The starting design is a nanobody modelled against large ribosomal subunit protein mL53 from Ustilaginales, or possibly one domain of it.

Target sequence: MSLPASSLRQITSVHLSFAPLSSSQSARSLRLFLARLPARPPAAGMDLPEIKATTVSRDQDQCITVTYRNKQTLQFDEKAVRVGIADLVRKIEAPAKALKLKEEGL

Starting nanobody: EVQLVESGGGLVQPGGSLTLSCAASGFTFSDSEMAWYRQAPGKKRELVAGIFNVRVGYYMDSVKGRFTISRDNAKNSVYLQMNSLRAEDTAVYYCAADPIESVSPRYWGQGTLVTVSS

Predicted structure:
């Protein structure tokens, strides 16, 4: 499962710290999330968020920090990302869906 | 059959530069995380850098700012640009592939030797 274009439009940056040598669920989900981010815009005229990946040595130091169009920045720590890739995508997508509804006046 | 063939290794002086290449076949390259590892004599193989797609790569602290990983999906190739080389960068460099949608084990190339010496 990956972020749909409508959610990507609401995200301005994704900064991710992961343990590349770890086999933990959190490390696997963070790697899968990065691997499934589009390299090219899924729609014409769409800008992709800024993406930065860094490495850490300890599982507990893993996190993903997402900045949305309203300047809100949320950090999902290791416990929050200790889920499957589908649940991780849902967690990150939820604020983006709320922003989309607000902009549409719903 | 999966094949990863590294090239571009050689002898270089400290402060010099070298570009490593890895040509891949036998799997869906664009769906794979690619990485470079290295193994110095008497040491364990260590991760150097990885790349998920043309936009997203990462580096271990020992090479940040000096090495750049990149890929060309049209050529099924991954590259490692190594600048400001130091004696401690001397190692056999290995290309590795991790197919994203598979439980397959990581695939390895046979390595290319980089020697940094005066």

All structures and effects on binding here come from computed models of the complex, not from measurements. Numbering runs sequentially along each chain, without an antibody scheme.

The nanobody lays CDR2 across a largely nonpolar surface. Its Phe52 sits against target Phe18, Arg31, Leu34 and Ala35, its Tyr58 covers target Phe18, Pro20 and Thr55, and its Asn53 and Arg55 hydrogen-bond to the backbone of target loops. Framework Leu47 rests on target Pro20 and Leu21. Salt bridges join binder Glu33 (CDR1) and Asp98 (CDR3) to target Arg31, and binder Glu101 (CDR3) to target Arg36. All mutations are in the binder.

## Positions 52 and 59

Phe52 to Ile with Tyr59 to Phe leaves predicted binding about the same. Ile52 keeps target Phe18, Leu34 and Ala35 but loses Arg31, and position 59 gives up a faint contact with target Thr55. Binder Asn53 trades packing against target Ala39 for a hydrogen bond to the Leu34 backbone. The start remains the running best.

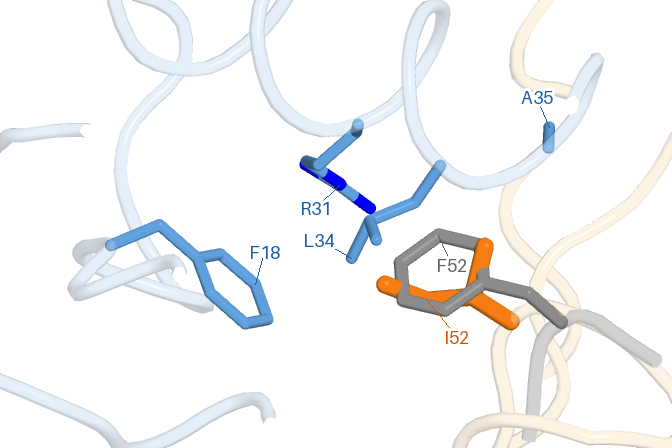
Phe52 to Ile, with the old side chain gray, the new one orange, and target Phe18, Arg31, Leu34 and Ala35 blue. Dashes in these pictures mark polar contacts in a single prediction; the text follows the consensus of the predictions, so the two can differ.

## Positions 52 and 54

Phe52 to Leu with Val54 to Gly gives a far poorer predicted binder, with no reliable placement on the target. Val54 only grazes target Ala39, but glycine could loosen CDR2, or leucine could fit badly in place of the ring.

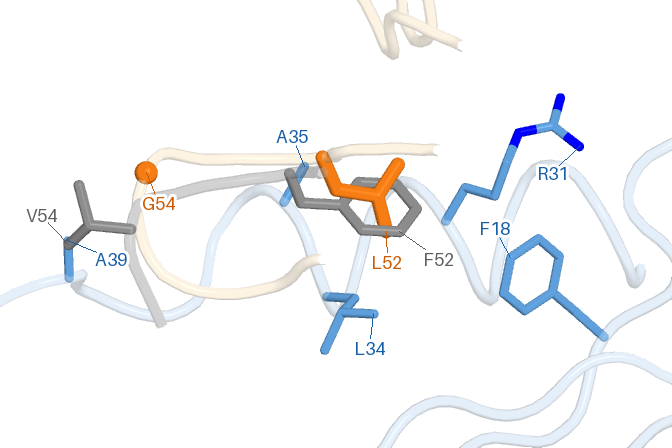
Phe52 to Leu and Val54 to Gly near target Phe18, Leu34, Ala35 and Ala39.

## Tyrosine at 52

Phe52 to Tyr is expected to hurt greatly, and no convincing complex forms in the model. The only addition is a hydroxyl, which may lack room or a hydrogen-bond partner near target Phe18 and Leu34.

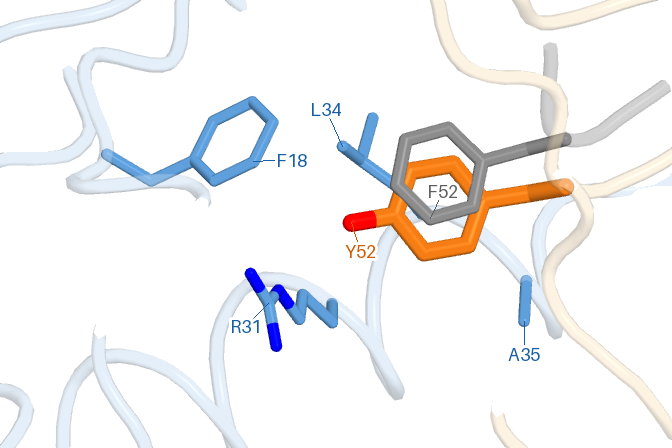
Phe52 to Tyr among target Phe18, Arg31, Leu34 and Ala35.

## Leucine at 58

With Tyr58 to Leu, predicted binding is much weaker and the nanobody's position becomes uncertain. A shorter, branched side chain probably cannot replace the flat ring spread over target Phe18, Pro20 and Thr55.

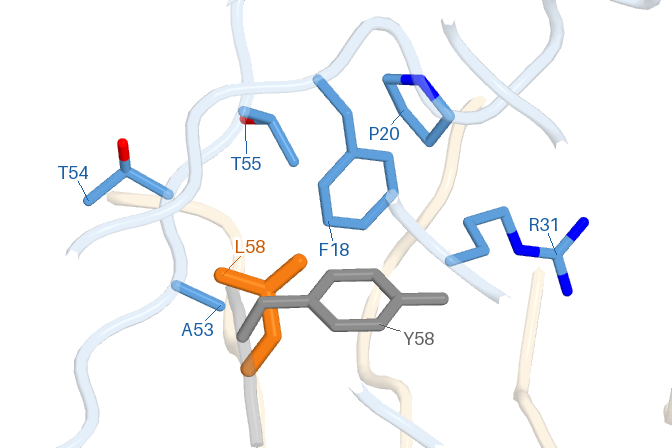
Tyr58 to Leu beside target Phe18, Pro20 and Thr55.

## Positions 57 and 98

The predicted effect of Gly57 to Trp with Asp98 to Thr is strongly negative, leaving no dependable structure. Tryptophan may crowd target Ala53, which the glycine just brushes, while threonine cannot keep the salt bridge to target Arg31. Either could be responsible.

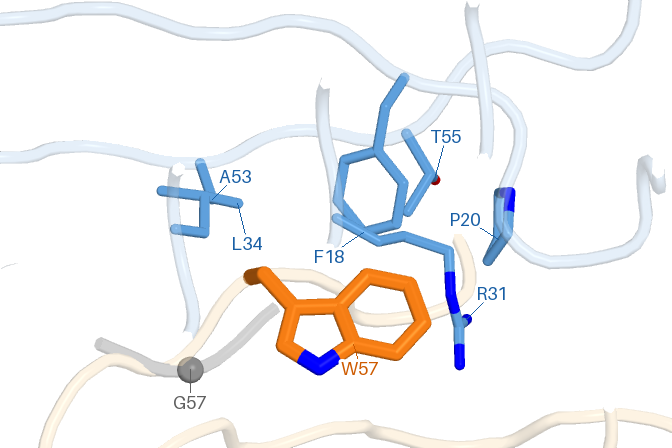
Gly57 to Trp, overlaid on the earlier pose, near target Phe18, Ala53 and Thr55.

## Isoleucine at 52

Phe52 to Ile alone makes a better predicted binder and becomes the running best. Ile52 leaves target Phe18 but holds Arg31, Leu34 and Ala35 on the helix. Binder Asn53 again exchanges target Ala39 for a hydrogen bond to the Leu34 backbone, and binder Asp98 loses its salt bridge. The smaller side chain may let CDR2 settle against the helix. By comparison, Tyr59 to Phe appears to cancel this gain in the first mutant.

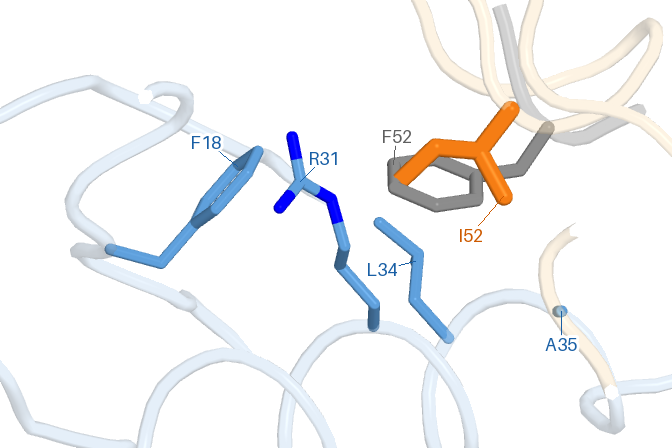
Phe52 to Ile against target Phe18, Arg31, Leu34 and Ala35.

## Positions 56 and 101

Val56 to Lys with Glu101 to Tyr is expected to hurt badly, and the model cannot place the mutant with confidence. Lysine brings charge to a spot facing nonpolar target Leu34 and Ile51, and tyrosine removes the charge paired with target Arg36. Both are plausible costs.

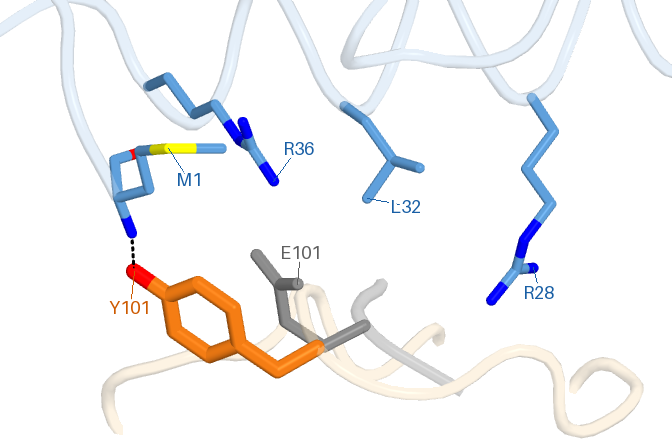
Glu101 to Tyr near target Arg28, Leu32 and Arg36.

## Positions 52 and 58

Combining Ile52 to Val with Tyr58 to Asp makes predicted binding far weaker, with no clear docking arrangement. Valine offers the target helix less surface, and aspartate puts a small charged group where a ring meets target Phe18 and Pro20. Lost nonpolar packing is a likely cause.

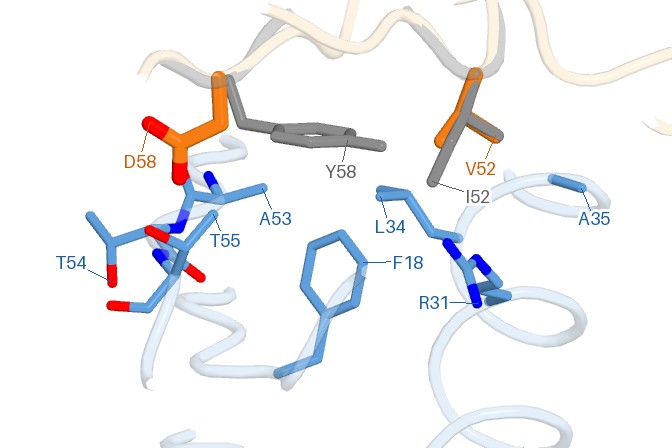
Ile52 to Val and Tyr58 to Asp, overlaid on the earlier pose, with target Phe18, Leu34 and Thr55.

## Positions 53 and 100

The mutant carrying Asn53 to Leu and Ile100 to Met is a much poorer predicted binder, and its contacts are unresolved. Leucine's side chain cannot hydrogen-bond to the target Leu34 backbone, and flexible methionine may sit less snugly than isoleucine on target Leu32 and Ala35.

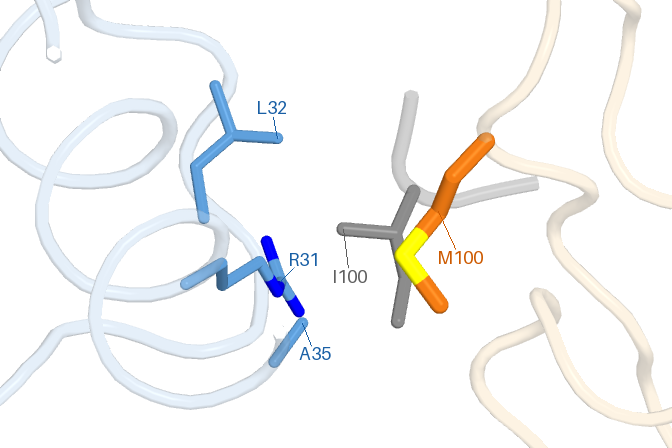
Ile100 to Met, overlaid on the earlier pose, beside target Arg31, Leu32 and Ala35.

## Methionine at 33

Glu33 to Met has a large negative predicted effect and yields no trustworthy complex. In the running best, Glu33 supplies the remaining salt bridge to target Arg31. A neutral replacement probably leaves that arginine in the interface without a countercharge.

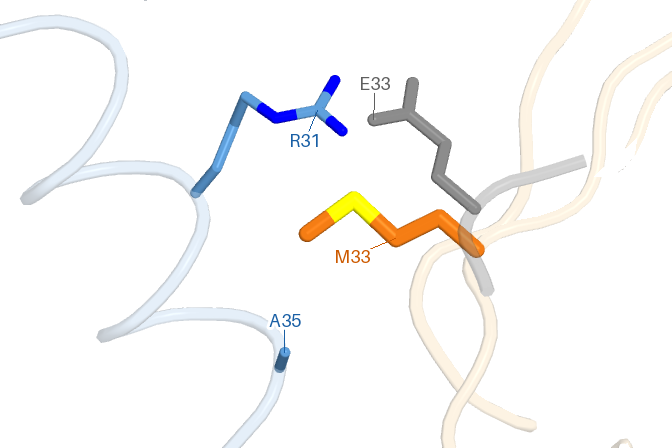
Glu33 to Met next to target Arg31 and Ala35.

## Tryptophan at 55

Arg55 to Trp sharply weakens predicted binding, and the fit becomes ill defined. Arginine lies along target Ala39, Leu48 and Ile51 while hydrogen-bonding to the backbone of Pro38 and Pro49. A rigid indole is unlikely to reproduce that combination of reach and hydrogen-bond donors.

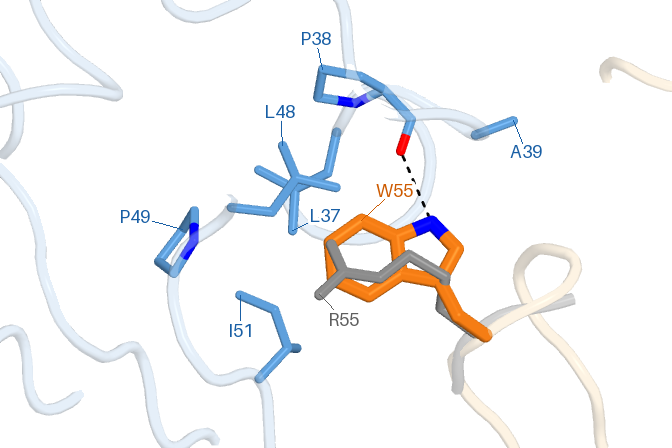
Arg55 to Trp among target Pro38, Ala39, Leu48, Pro49 and Ile51.

## Positions 101 and 103

Together, Glu101 to Asp and Val103 to Asp are expected to hurt severely, and no settled binding mode emerges. The first shortens the partner of target Arg36. The second adds charge at a position with no lasting target contact, where it might disturb CDR3 itself.

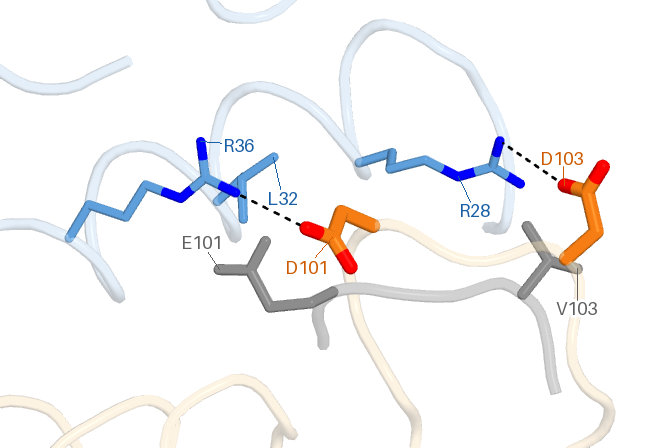
Glu101 to Asp and Val103 to Asp with target Arg28, Leu32 and Arg36.

## Positions 33 and 57

Glu33 to Asp with Gly57 to Phe produces a far poorer predicted binder that cannot be reliably positioned. Aspartate keeps the charge but may fall short of target Arg31, and phenylalanine may not fit beside target Ala53. The pair does not separate these explanations.

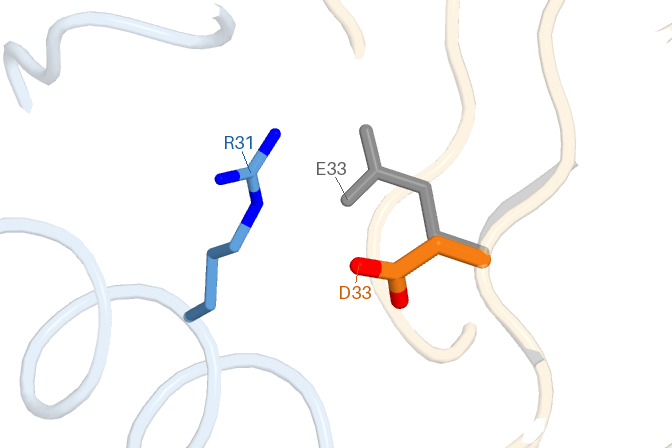
Glu33 to Asp, overlaid on the earlier pose, facing target Arg31.

## Tryptophan at 58

For Tyr58 to Trp, the predicted effect is positive, and the mutation joins Ile52 in the running best. Trp58 keeps target Phe18 and Thr55 and reaches Leu34, though this model no longer shows it against Pro20 or Ala53. Binder Asn53 adds packing with target Leu34 and a hydrogen bond to the Leu37 backbone. Given the leucine result, a broad aromatic face seems to suit this patch between strands and helix.

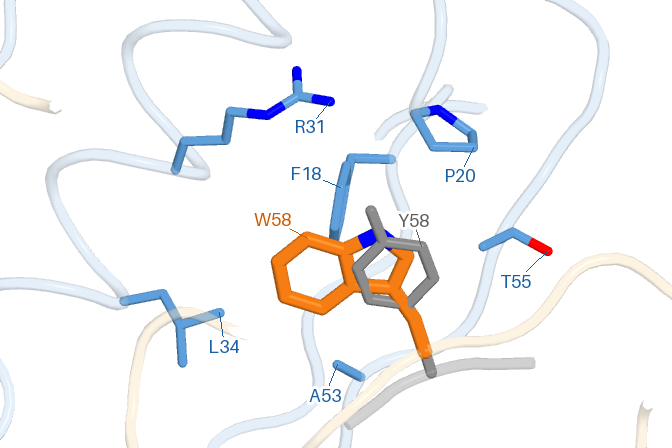
Tyr58 to Trp with target Phe18, Pro20, Leu34, Ala53 and Thr55.

## Positions 55 and 58

After Arg55 to Val and Trp58 to Thr, predicted binding is much weaker, with no credible bound structure. Both side chains shrink considerably. Valine cannot make arginine's hydrogen bond to the target Pro49 backbone, and threonine probably leaves target Phe18 and Leu34 poorly covered.

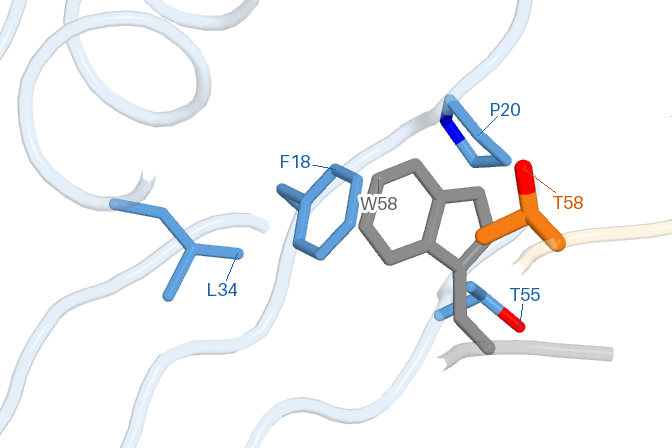
Trp58 to Thr beside target Phe18, Pro20, Leu34 and Thr55.

## Aspartate at 101

Glu101 to Asp on its own is expected to hurt greatly. The salt bridge to target Arg36 is present both before and after, so the contacts do not explain the loss.

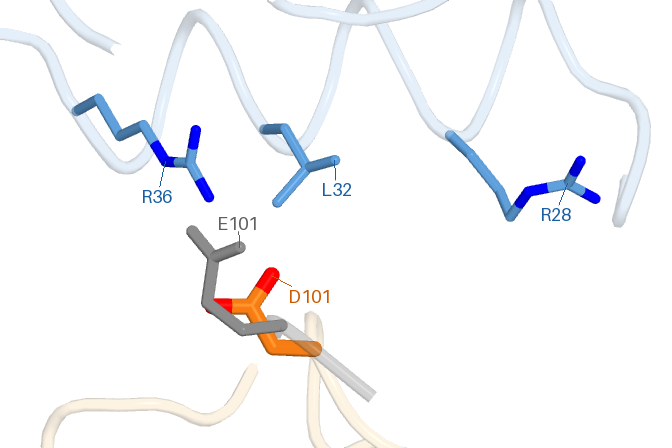
Glu101 to Asp near target Arg28, Leu32 and Arg36.

## Positions 55 and 57

Arg55 to His with Gly57 to Leu has a strongly negative predicted effect, and the nanobody's placement is again doubtful. Histidine may be too short to follow arginine past target Leu48 to the Pro49 backbone, while leucine adds bulk close to a target strand.

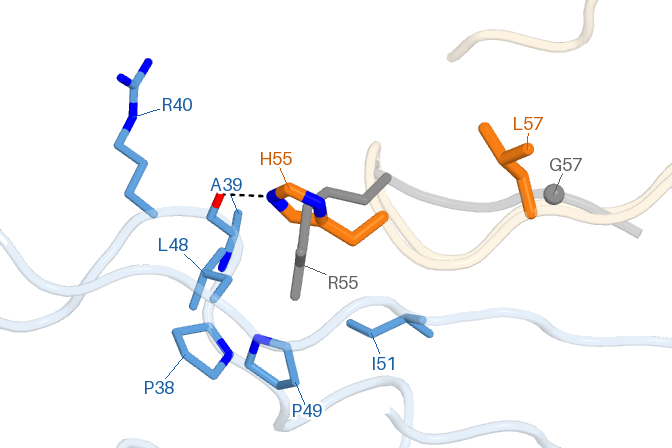
Arg55 to His and Gly57 to Leu with target Ala39, Leu48, Pro49 and Ile51.

## Positions 98 and 103

Asp98 to Gly with Val103 to Pro gives a far better predicted binder, and both mutations enter the running best. Neither old residue has a persistent target contact, nor does Gly98, but Pro103 now rests on target Leu21, Ser22 and Ser23. Binder Ile100 gains packing and a backbone hydrogen bond with target Arg31, and binder Glu101 leaves target Arg36 to lie against Arg28. Glycine's freedom and proline's constraint may together reshape CDR3, though neither can be credited alone.

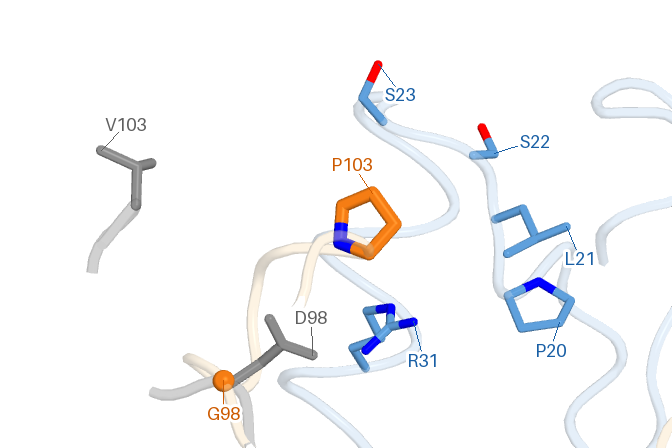
Asp98 to Gly and Val103 to Pro, with the old binder overlaid on the new pose, near target Leu21, Ser22, Ser23 and Arg31.

## Leucine at 53

Asn53 to Leu makes predicted binding weaker and is not kept. Leucine touches target Leu34, Leu37 and Ala39 but gives up asparagine's hydrogen bonds to the Leu34 and Leu37 backbone. Binder Arg55 also loses target Ala39, Leu48 and its hydrogen bond to Pro49, suggesting that Asn53 helps hold this stretch of CDR2 in place.

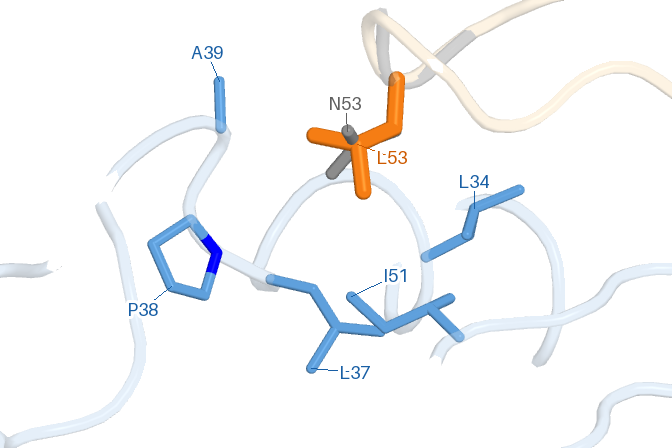
Asn53 to Leu among target Leu34, Leu37, Pro38 and Ala39.

## The resulting design and the target's preferences

The best design overall carries Phe52 to Ile, Tyr58 to Trp, Asp98 to Gly and Val103 to Pro. It is a far better predicted binder than the start, with a confidently modelled interface.

Final sequence: EVQLVESGGGLVQPGGSLTLSCAASGFTFSDSEMAWYRQAPGKKRELVAGIINVRVGWYMDSVKGRFTISRDNAKNSVYLQMNSLRAEDTAVYYCAAGPIESPSPRYWGQGTLVTVSS

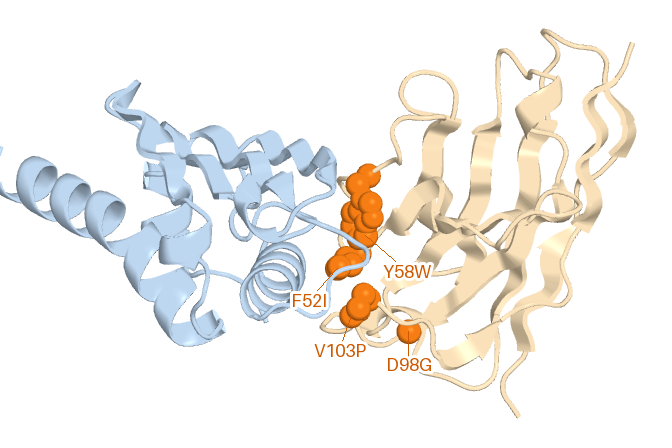
The whole final complex, with the target pale blue, the binder pale orange and side chains that differ from the start as orange spheres.

The predictions favor a CDR2 that combines well-fitted nonpolar packing with hydrogen bonds to the target's backbone. Among the residues tried, isoleucine does best at binder position 52, against the target helix, and tryptophan at 58, where the final model has it spanning target Phe18, Pro20, Leu34, Ala53 and Thr55. Binder positions 53 and 55 favor hydrogen-bond donors: asparagine for the backbone of target Leu34 and Leu37, and a long arginine for that of Pro38 and Pro49.

Target Arg31 is the polar focus, taking a salt bridge from binder Glu33 and hydrogen bonds from the backbone of binder Ile100 and Ser102. The models favor Gly98 and Pro103 as a pair in this CDR3, which then also reaches the target loop at Leu21. Glutamate is preferred to aspartate at binder position 101, although the best design does without its salt bridge to target Arg36.

The predictions argue against tyrosine at binder position 52, leucine at 53 or 58, tryptophan at 55 and neutral methionine at 33. Bulk at 57 and charge at 56 or 103 also look risky, but these appear only alongside other mutations, so their own costs remain uncertain.